# A helical minibinder against ribonuclease VapC

A histidine near the start of a helix, directly after another histidine and just beyond a proline, is the landmark of this site on ribonuclease VapC from Actinomycetota. Beside it lie a partly hydrophobic strand surface and several acidic residues. The binder is a 64-residue miniprotein with two helices.

Target sequence: MILDASVGVEIAVGSEAGRRALKRLSDNVFVPELFYAEVPSILRRLVALKKLSVKQADAAHECISGLAFTALPVHHLQSEIWRLSTMVSAYDAHYVVLARETDMVLLTCDRRLATHRRLGISCELIDN

Starting binder sequence: SEERNENLIKKIEFLLEDIPQIIEIIKETAEAGDSKAAKEKIKILLKYIGRLLEAIEELAKALN

The predicted pose of the binder on its target:
Amino acid sequence: MILDASVGVEIAVGSEAGRRALKRLSDNVFVPELFYAEVPSILRRLVALKKLSVKQADAAHECISGLAFTALPVHHLQSEIWRLSTMVSAYDAHYVVLARETDMVLLTCDRRLATHRRLGISCELIDN
Amino acid sequence: SEERNENLIKKIEFLLEDIPQIIEIIKETAEAGDSKAAKEKIKILLKYIGRLLEAIEELAKALN
């Protein structure tokens, strides 16, 4: 399965949604390389918004870094990602195109992404 | 067009960068003794190789 950054953040912070996501994970979990930039960026934003302390963000980053996800290269998918970015964000397009090209289920906390009927992927919502 | 040909060549070059990285991932997974995970990663390699073949075929058609 492909894991998006929203699920990665929930796992990292140890939320109830994150614990449900952990139980759902397959033996092999794949992410685009962007995942390892996006999750830390979201964690730092949550600190800036005072939704996490610095100590909580440090613990969350340590948690997600300790999980064995496989980062897949996506350089050859850049044109497909660009074209899809008219329908979803450019960040989301990385996950959607990777899921499409690998025939894998995308796990997301984003209801708008999970219910989007035109993406041509199997998508599973982790309700948070 | 020449612009389309250049885009196809660039895609082929990117695939030639991406494929060795997946091969290294497979090698490391197999060396760790996880044959089941390595087999699943081989399926991803086959998808990327399929993309490479498609791009080469498209380039051949575009040159005609």
């Amino acid at each position: 399965m492909i894991l998006d950054a929203s699920v990665g953040v929930e796992i990292a912070v140890g939320s109830e949604a994150g614990r449900r996501a952990l139980k759902r994970l397959s033996d092999n979990v794949f992410v685009p390389e962007l995942f390892y930039a996006e999750v830390p960026s979201i964690l730092r934003r949550l600190v800036a918004l005072k939704k996490l302390s610095v100590k909580q963000a440090d613990a969350a980053h340590e948690c997600i870094s300790g999980l064995a996800f496989t980062a897949l290269p996506v350089h050859h998918l850049q044109s497909e990602i660009w074209r899809l970015s008219t329908m979803v964000s450019a960040y989301d397009a990385h996950y959607v195109v990777l899921a499409r090209e690998t025939d894998m289920v995308l796990l997301t906390c984003d209801r708008r992404l999970a219910t989007h009927r035109r993406l041509g992927i199997s998508c599973e919502l982790i309700d948070n | 067009s020449e612009e389309r040909n250049e885009n196809l060549i660039k895609k082929i070059e990117f695939l030639l960068e991406d494929i060795p990285q997946i091969i290294e991932i497979i090698k490391e997974t197999a060396e760790a003794g996880d044959s089941k995970a390595a087999k699943e990663k081989i399926k991803i390699l086959l998808k990327y190789i399929g993309r490479l073949l498609e791009a080469i075929e498209e380039l051949a058609k575009a040159l005609n």

All structures and binding outcomes below come from a model, and none has been measured. Each variant is compared with the parent, the best design up to that point.

In the starting complex, binder helix 1 runs past target P73, H75 and the landmark H76. Helix 2 crosses the strand residues F30, T70 and L72 and reaches the acidic E80, E101 and D103.

## The strand surface and the histidine pair

With I44Y in the binder, predicted binding is sharply reduced. The parent's I44 rests against target F30, L72 and M104, whereas the variant cannot be placed reliably on the target. Tyrosine is larger and more rigid, and it ends in a hydroxyl, so it probably cannot fit this hydrophobic patch without pushing the helix away. The parent is retained.

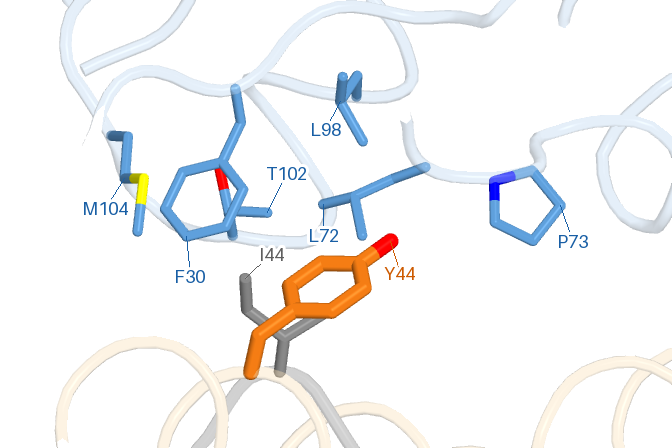
I44Y beside target F30, L72 and M104, with the old side chain in gray, the new one in orange and target residues in blue. Here and below, any dashes link polar atoms that lie close in one sampled model; some don't hold up in repeat predictions, and the text doesn't count them.

D18T+K41M+R51Q is far inferior by the score and is discarded. In the parent, binder D18 hydrogen-bonds to the backbone and side chains of target H75 and H76. Binder K41 lies against target F30 and hydrogen-bonds to T70, while binder R51 forms salt bridges with target E80 and E101. The variant removes all three charges and has no dependable bound structure. Any of these losses could matter, and their effects cannot be separated.

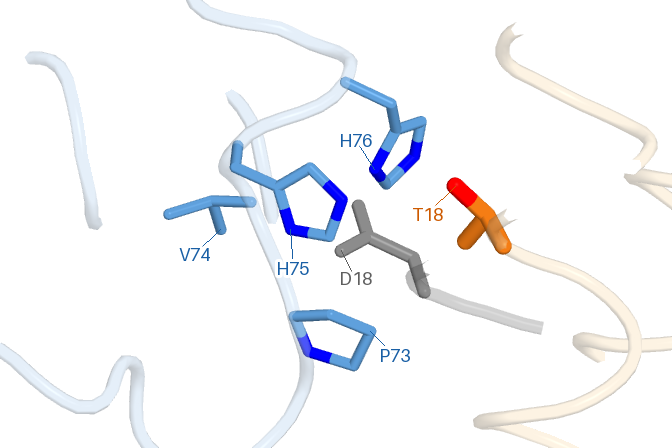
D18T with target P73, V74, H75 and H76.

Predicted affinity increases with E40A+I44V. Binder A40 replaces a hydrogen bond to target N28 with simple packing against the same residue. Binder V44 keeps the contacts with target F30 and L72 but no longer reaches M104. Smaller side chains may let helix 2 settle more comfortably on the strands, and removing a glutamate near target D27 may ease repulsion. Neither substitution is tested alone, and both enter the new parent.

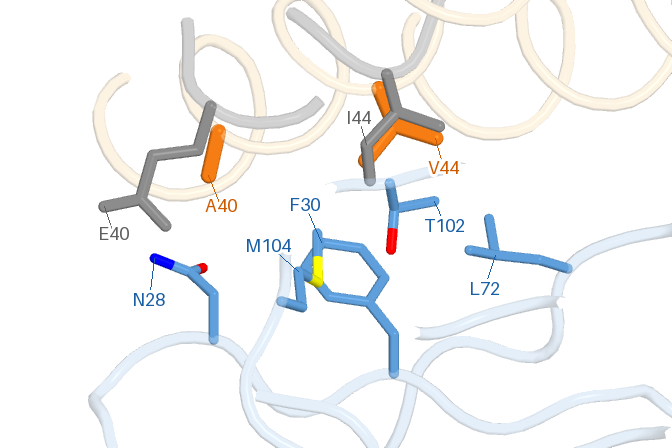
E40A+I44V with target N28, F30, L72, T102 and M104.

## The acidic rim and the adjoining strands

P20G+R51K improves predicted binding and becomes the parent. Binder position 20 makes no persistent contact with the target as either residue. At position 51, lysine still touches target E101 but lacks the salt bridge that arginine made. Binder Y48 gains contact with E101, while binder K11 loses its salt bridge to target E80 and binder F14 loses contact with target Q78. These contacts do not readily explain the gain. Removing a proline from helix 1 restores a backbone NH and may relieve distortion, although glycine is itself a weak helix former.

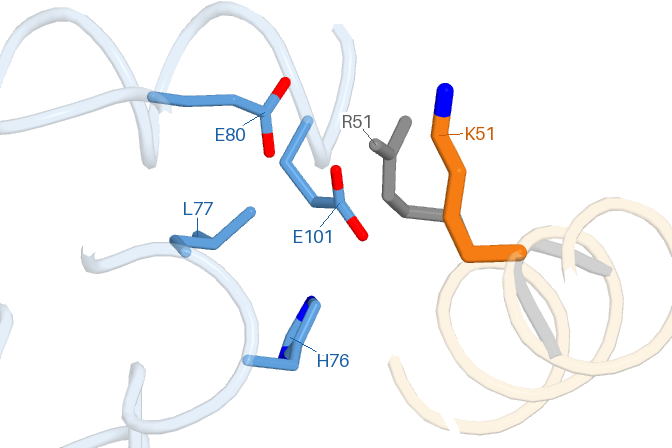
R51K with target H76, L77, E80 and E101.

For K41Y+K47S, predicted affinity decreases greatly, and the parent stands. Binder K41 lies along target F30 and T70 in the parent, and binder K47 touches target T102 and pairs with D103. The model finds no convincing placement for the variant. A tyrosine ring may crowd the strand surface where a flexible lysine fits, and serine is too short and uncharged to replace the salt bridge. Either could be responsible.

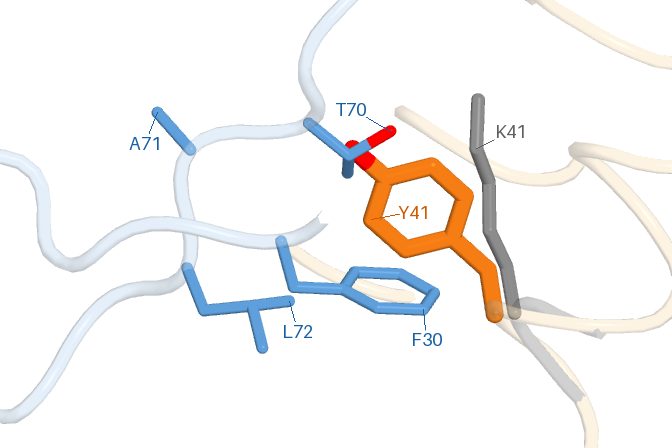
K41Y laid onto the parent's pose, with target F30, T70, A71 and L72.

I22F+K36Y also brings a large reduction in predicted binding. Binder I22 touches target P73, but F22 meets L72 instead. Binder Y36 trades the lysine's salt bridge with target D27 for a hydrogen bond and packing. The contacts of binder K11 with target E80 and binder F14 with target Q78 return, yet do not compensate. One reading is that phenylalanine is too bulky to sit against the proline, though the lost charge at 36 may contribute. Neither substitution is kept.

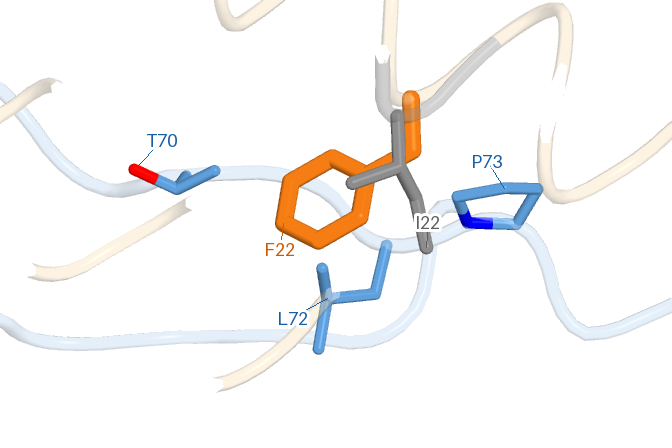
I22F with target T70, L72 and P73.

By the score, K11P+V44M is much inferior to the parent, which remains in place. Binder K11 only grazes target H76 and E80, and P11 has no lasting contact. Binder M44 keeps target F30 and L72 and extends to T102 and M104, while binder K41 loses target F30 and binder Y48 loses target E101. The longer side chain may gain its contacts at its neighbors' expense, consistent with limited room at 44. A proline within helix 1 is an equally plausible cause.

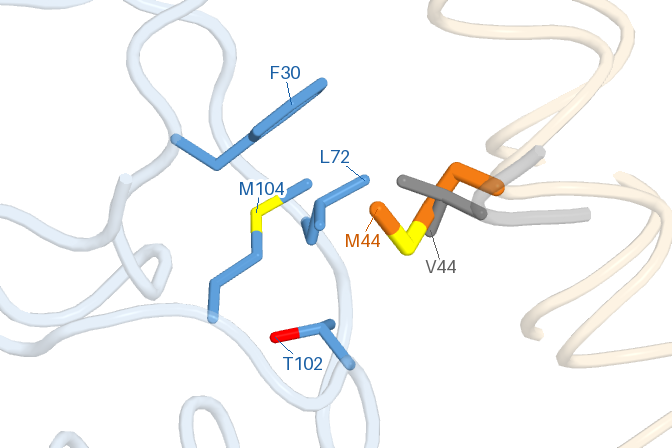
V44M with target F30, L72, T102 and M104.

K41E+K51R causes a steep decrease in predicted affinity and is dropped. The parent's K41 touches target F30 and T70, and its K51 touches target E101, but the variant's position on the target is unresolved. Arginine at 51 was compatible with a bound structure in earlier parents, so suspicion falls mainly on K41E. Glutamate shortens the side chain and reverses its charge against a site already rich in acids.

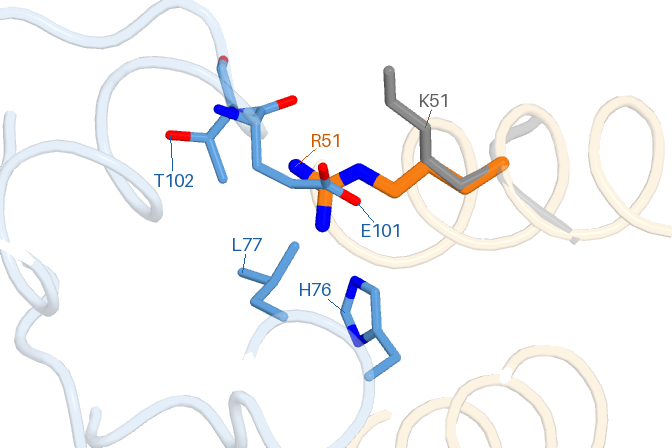
K51R laid onto the parent's pose, with target H76, L77, E101 and T102.

## The surroundings of target H76

The single substitution L15A is superior by the score and is carried forward. Alanine at binder position 15 still touches target H76, as leucine did. Binder D18 and K51 now also pack against that histidine, and binder K11 regains its salt bridge with target E80. The gain belongs to this substitution alone. A likely explanation is that the small methyl group leaves room for both helices to close around H76.

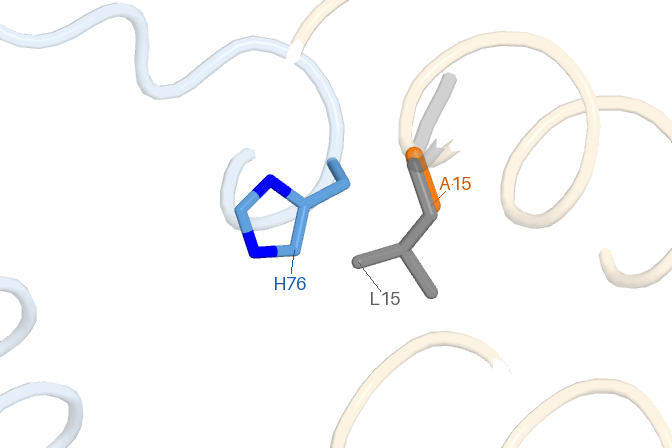
L15A with target H76.

Predicted binding is greatly reduced by K47H+Y48N, so the parent is unaltered. There, binder Y48 hydrogen-bonds to the backbone of target P73 and contacts P73, H76, L98 and E101, while binder K47 pairs with target D103. No trustworthy complex emerges for the variant. Asparagine has neither the reach nor the broad ring of tyrosine, and a mostly neutral histidine is a poor partner for aspartate. The extensive contacts of Y48 suggest that it is the greater loss, but the pair cannot establish this.

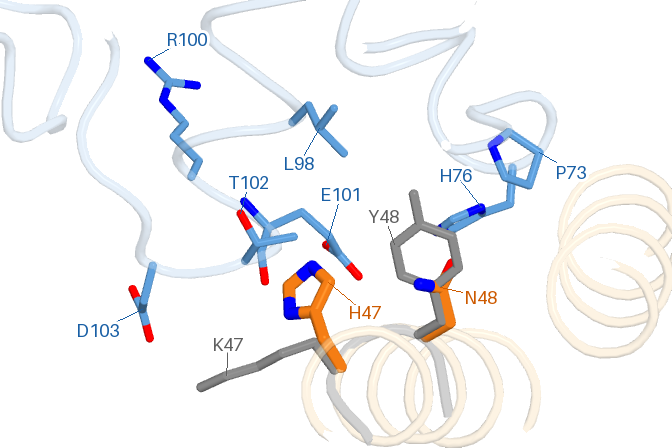
K47H+Y48N laid onto the parent's pose, with target P73, H76, L98, E101, T102 and D103.

F14Y+I26V leaves predicted binding essentially unchanged and is not adopted. Binder Y14 lies against target H75 and H76 just as phenylalanine does, and its hydroxyl adds no evident hydrogen bond. Binder position 26 stays out of the interface with either side chain. The histidine pair appears to accept either aromatic ring.

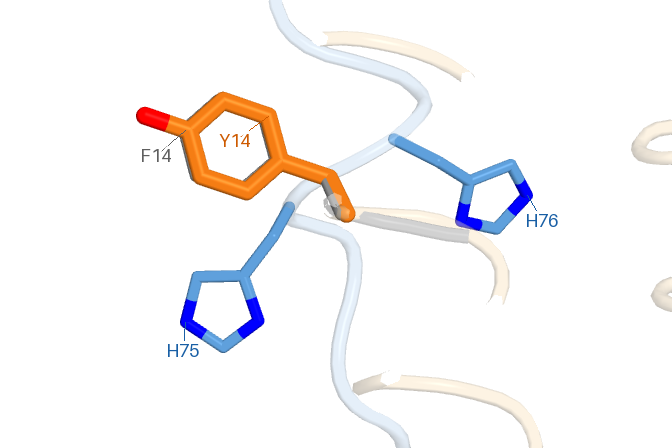
F14Y with target H75 and H76.

With D18N+K51F, predicted affinity decreases drastically, and the variant is rejected without a reliable pose to inspect. The parent's D18 hydrogen-bonds to target H75 and H76 at the start of their helix, where exposed backbone NH groups favor a carboxylate. Asparagine has a similar shape but no charge, and it replaces an acceptor oxygen with a donor group. The parent's K51 contacts target H76, L77 and E101 and forms a salt bridge with E80, which phenylalanine cannot do. As in D18T+K41M+R51Q, positions 18 and 51 lose their charges together, so their contributions remain entangled.

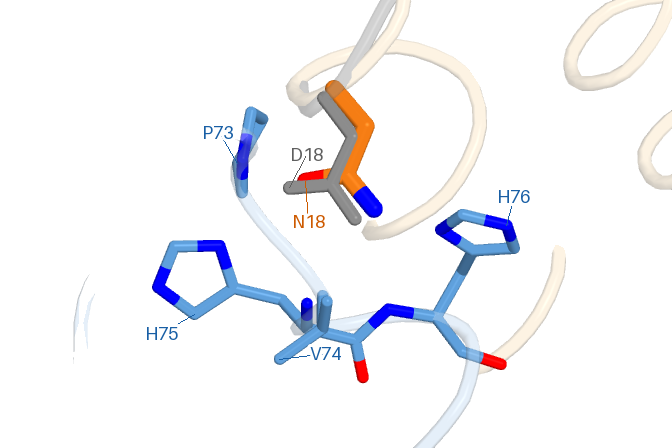
D18N laid onto the parent's pose, with target P73, V74, H75 and H76.

Predicted affinity holds about level with K11T+K36R. Binder T11 gives up the salt bridge to target E80 and only brushes H76, and binder R36 does not maintain the lysine's pairing with target D27. Binder K47 picks up a contact with target E101. The two lost salt bridges seem to contribute little, perhaps because water competes for charges at the edge of an interface. The parent keeps both lysines.

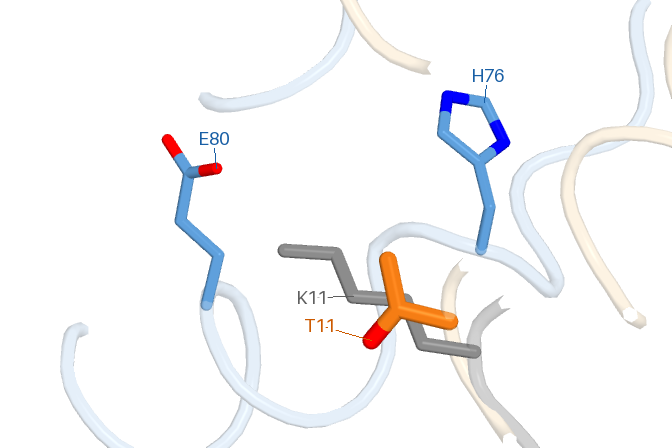
K11T with target H76 and E80.

K41R+Y48L is inferior by the score, by a wide margin, and is set aside. The model cannot settle on a bound arrangement once binder K41, against target F30 and T70, and binder Y48, among target P73, H76, L98 and E101, are replaced. Leucine is hydrophobic but has no hydroxyl to bond to the P73 backbone. Arginine preserves the charge at 41 but has a broader tip that may fit less well. Both explanations agree with the earlier variants at these positions, and neither is isolated.

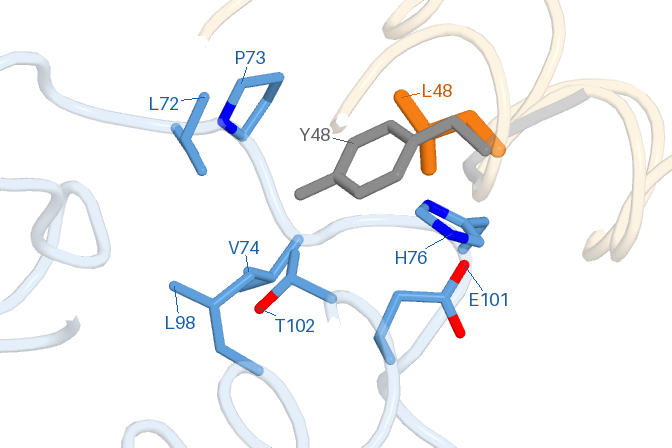
Y48L laid onto the parent's pose, with target L72, P73, V74, H76, L98, E101 and T102.

## Helix 1 and the binder's outer surface

N5A produces no appreciable change in predicted binding. This position near the binder's N terminus does not engage the target as either residue. Alanine generally favors helices more than asparagine does, but no benefit is apparent here, and the parent keeps N5.

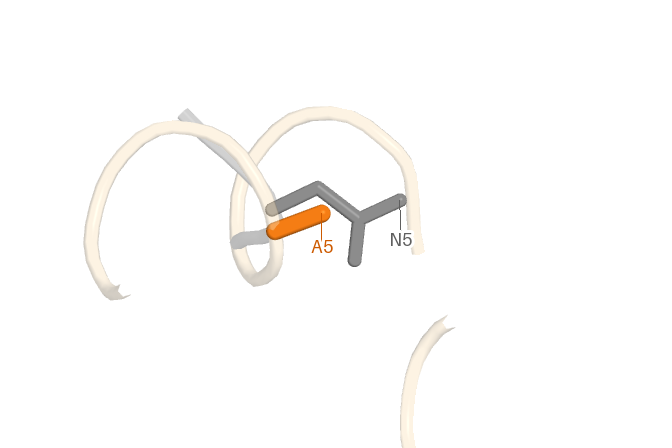
N5A, with no target residue close enough to be drawn.

F14Y+Q21K+I22V increases predicted affinity and supplies the next parent. Binder Y14 remains against target H75 and H76, and binder K21 and V22 both touch target P73, as their predecessors did. Binder D18 loses its hydrogen bond to the side chain of target H75, so the contacts offer no clear reason for the gain. Because F14Y made little difference alongside I26V, positions 21 and 22 are the likelier sources. Valine may fit more easily against the proline, in keeping with the I22F variant, and lysine may complement the site's negative charge.

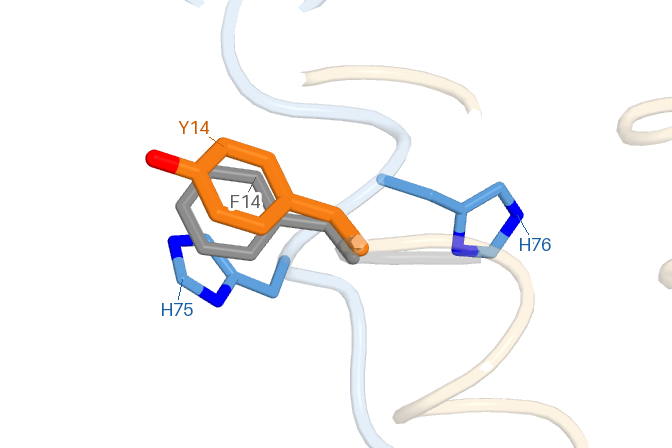
F14Y with target H75 and H76.

For K10Q+L46E+K61E, predicted binding is about the same as the parent's. None of these binder positions is in sustained contact with the target before or after substitution. The binder becomes considerably more negative at no clear cost, which suggests that the placement of charges matters more than their sum. The substitutions are not retained.

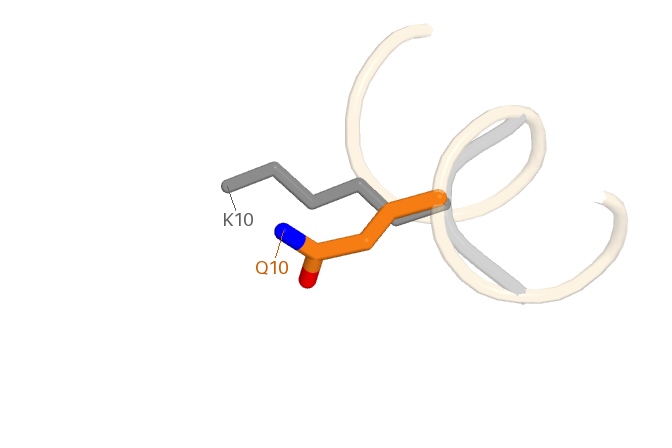
K10Q, with no target residue close enough to be drawn.

R4E+A62E is comparable to the parent by the score and is likewise left out. Both positions lie near the ends of the binder chain and make no regular contact with the target. Added glutamates again appear to be tolerated outside the interface.

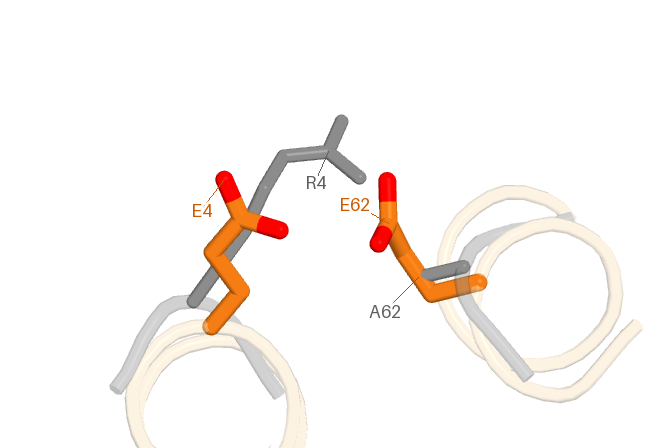
R4E+A62E, with no target residue close enough to be drawn.

## The interface as a whole

The best design carries F14Y+L15A+P20G+Q21K+I22V+E40A+I44V+R51K relative to the start. Its predicted binding is greatly improved over that of the starting binder, and its interface is modelled with confidence.

Final binder sequence: SEERNENLIKKIEYALEDIGKVIEIIKETAEAGDSKAAKAKIKVLLKYIGKLLEAIEELAKALN

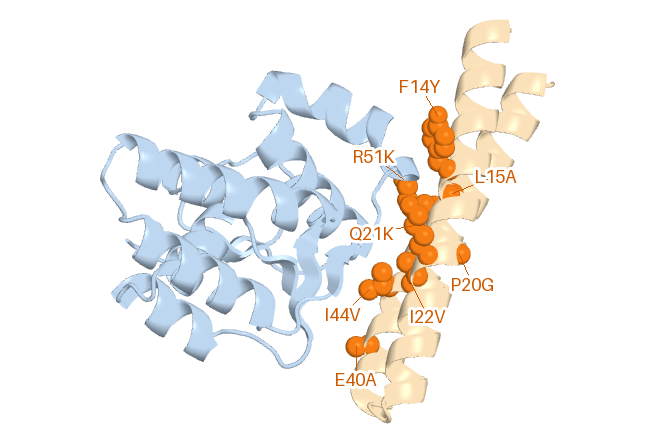
The final complex, with the target in pale blue, the binder in pale orange and side chains that differ from the start as orange spheres.

The predictions favor a binder that surrounds target H76. Binder position 14 supplies an aromatic ring, position 15 a small alanine, and position 18 an aspartate facing the backbone of target H75 and H76. From the other helix, binder Y48 contacts target H76 and L98 and hydrogen-bonds to the P73 backbone, while binder K51 provides a positive charge beside target E80 and E101. Binder K41 lies along target F30 and T70. Every variant that replaces D18, K41 or Y48 fares much worse, although always in combination with another substitution.

Elsewhere, the predictions favor compact side chains: valine at binder 44 against target F30 and L72, valine at 22 against target P73, and alanine at 40 against target N28. The salt bridges from binder 11 and 36 appear dispensable, and the outer positions tested tolerate change. The features to avoid are bulk at 44 and probably at 22, loss of the charges at 18 and 51, and probably proline within helix 1.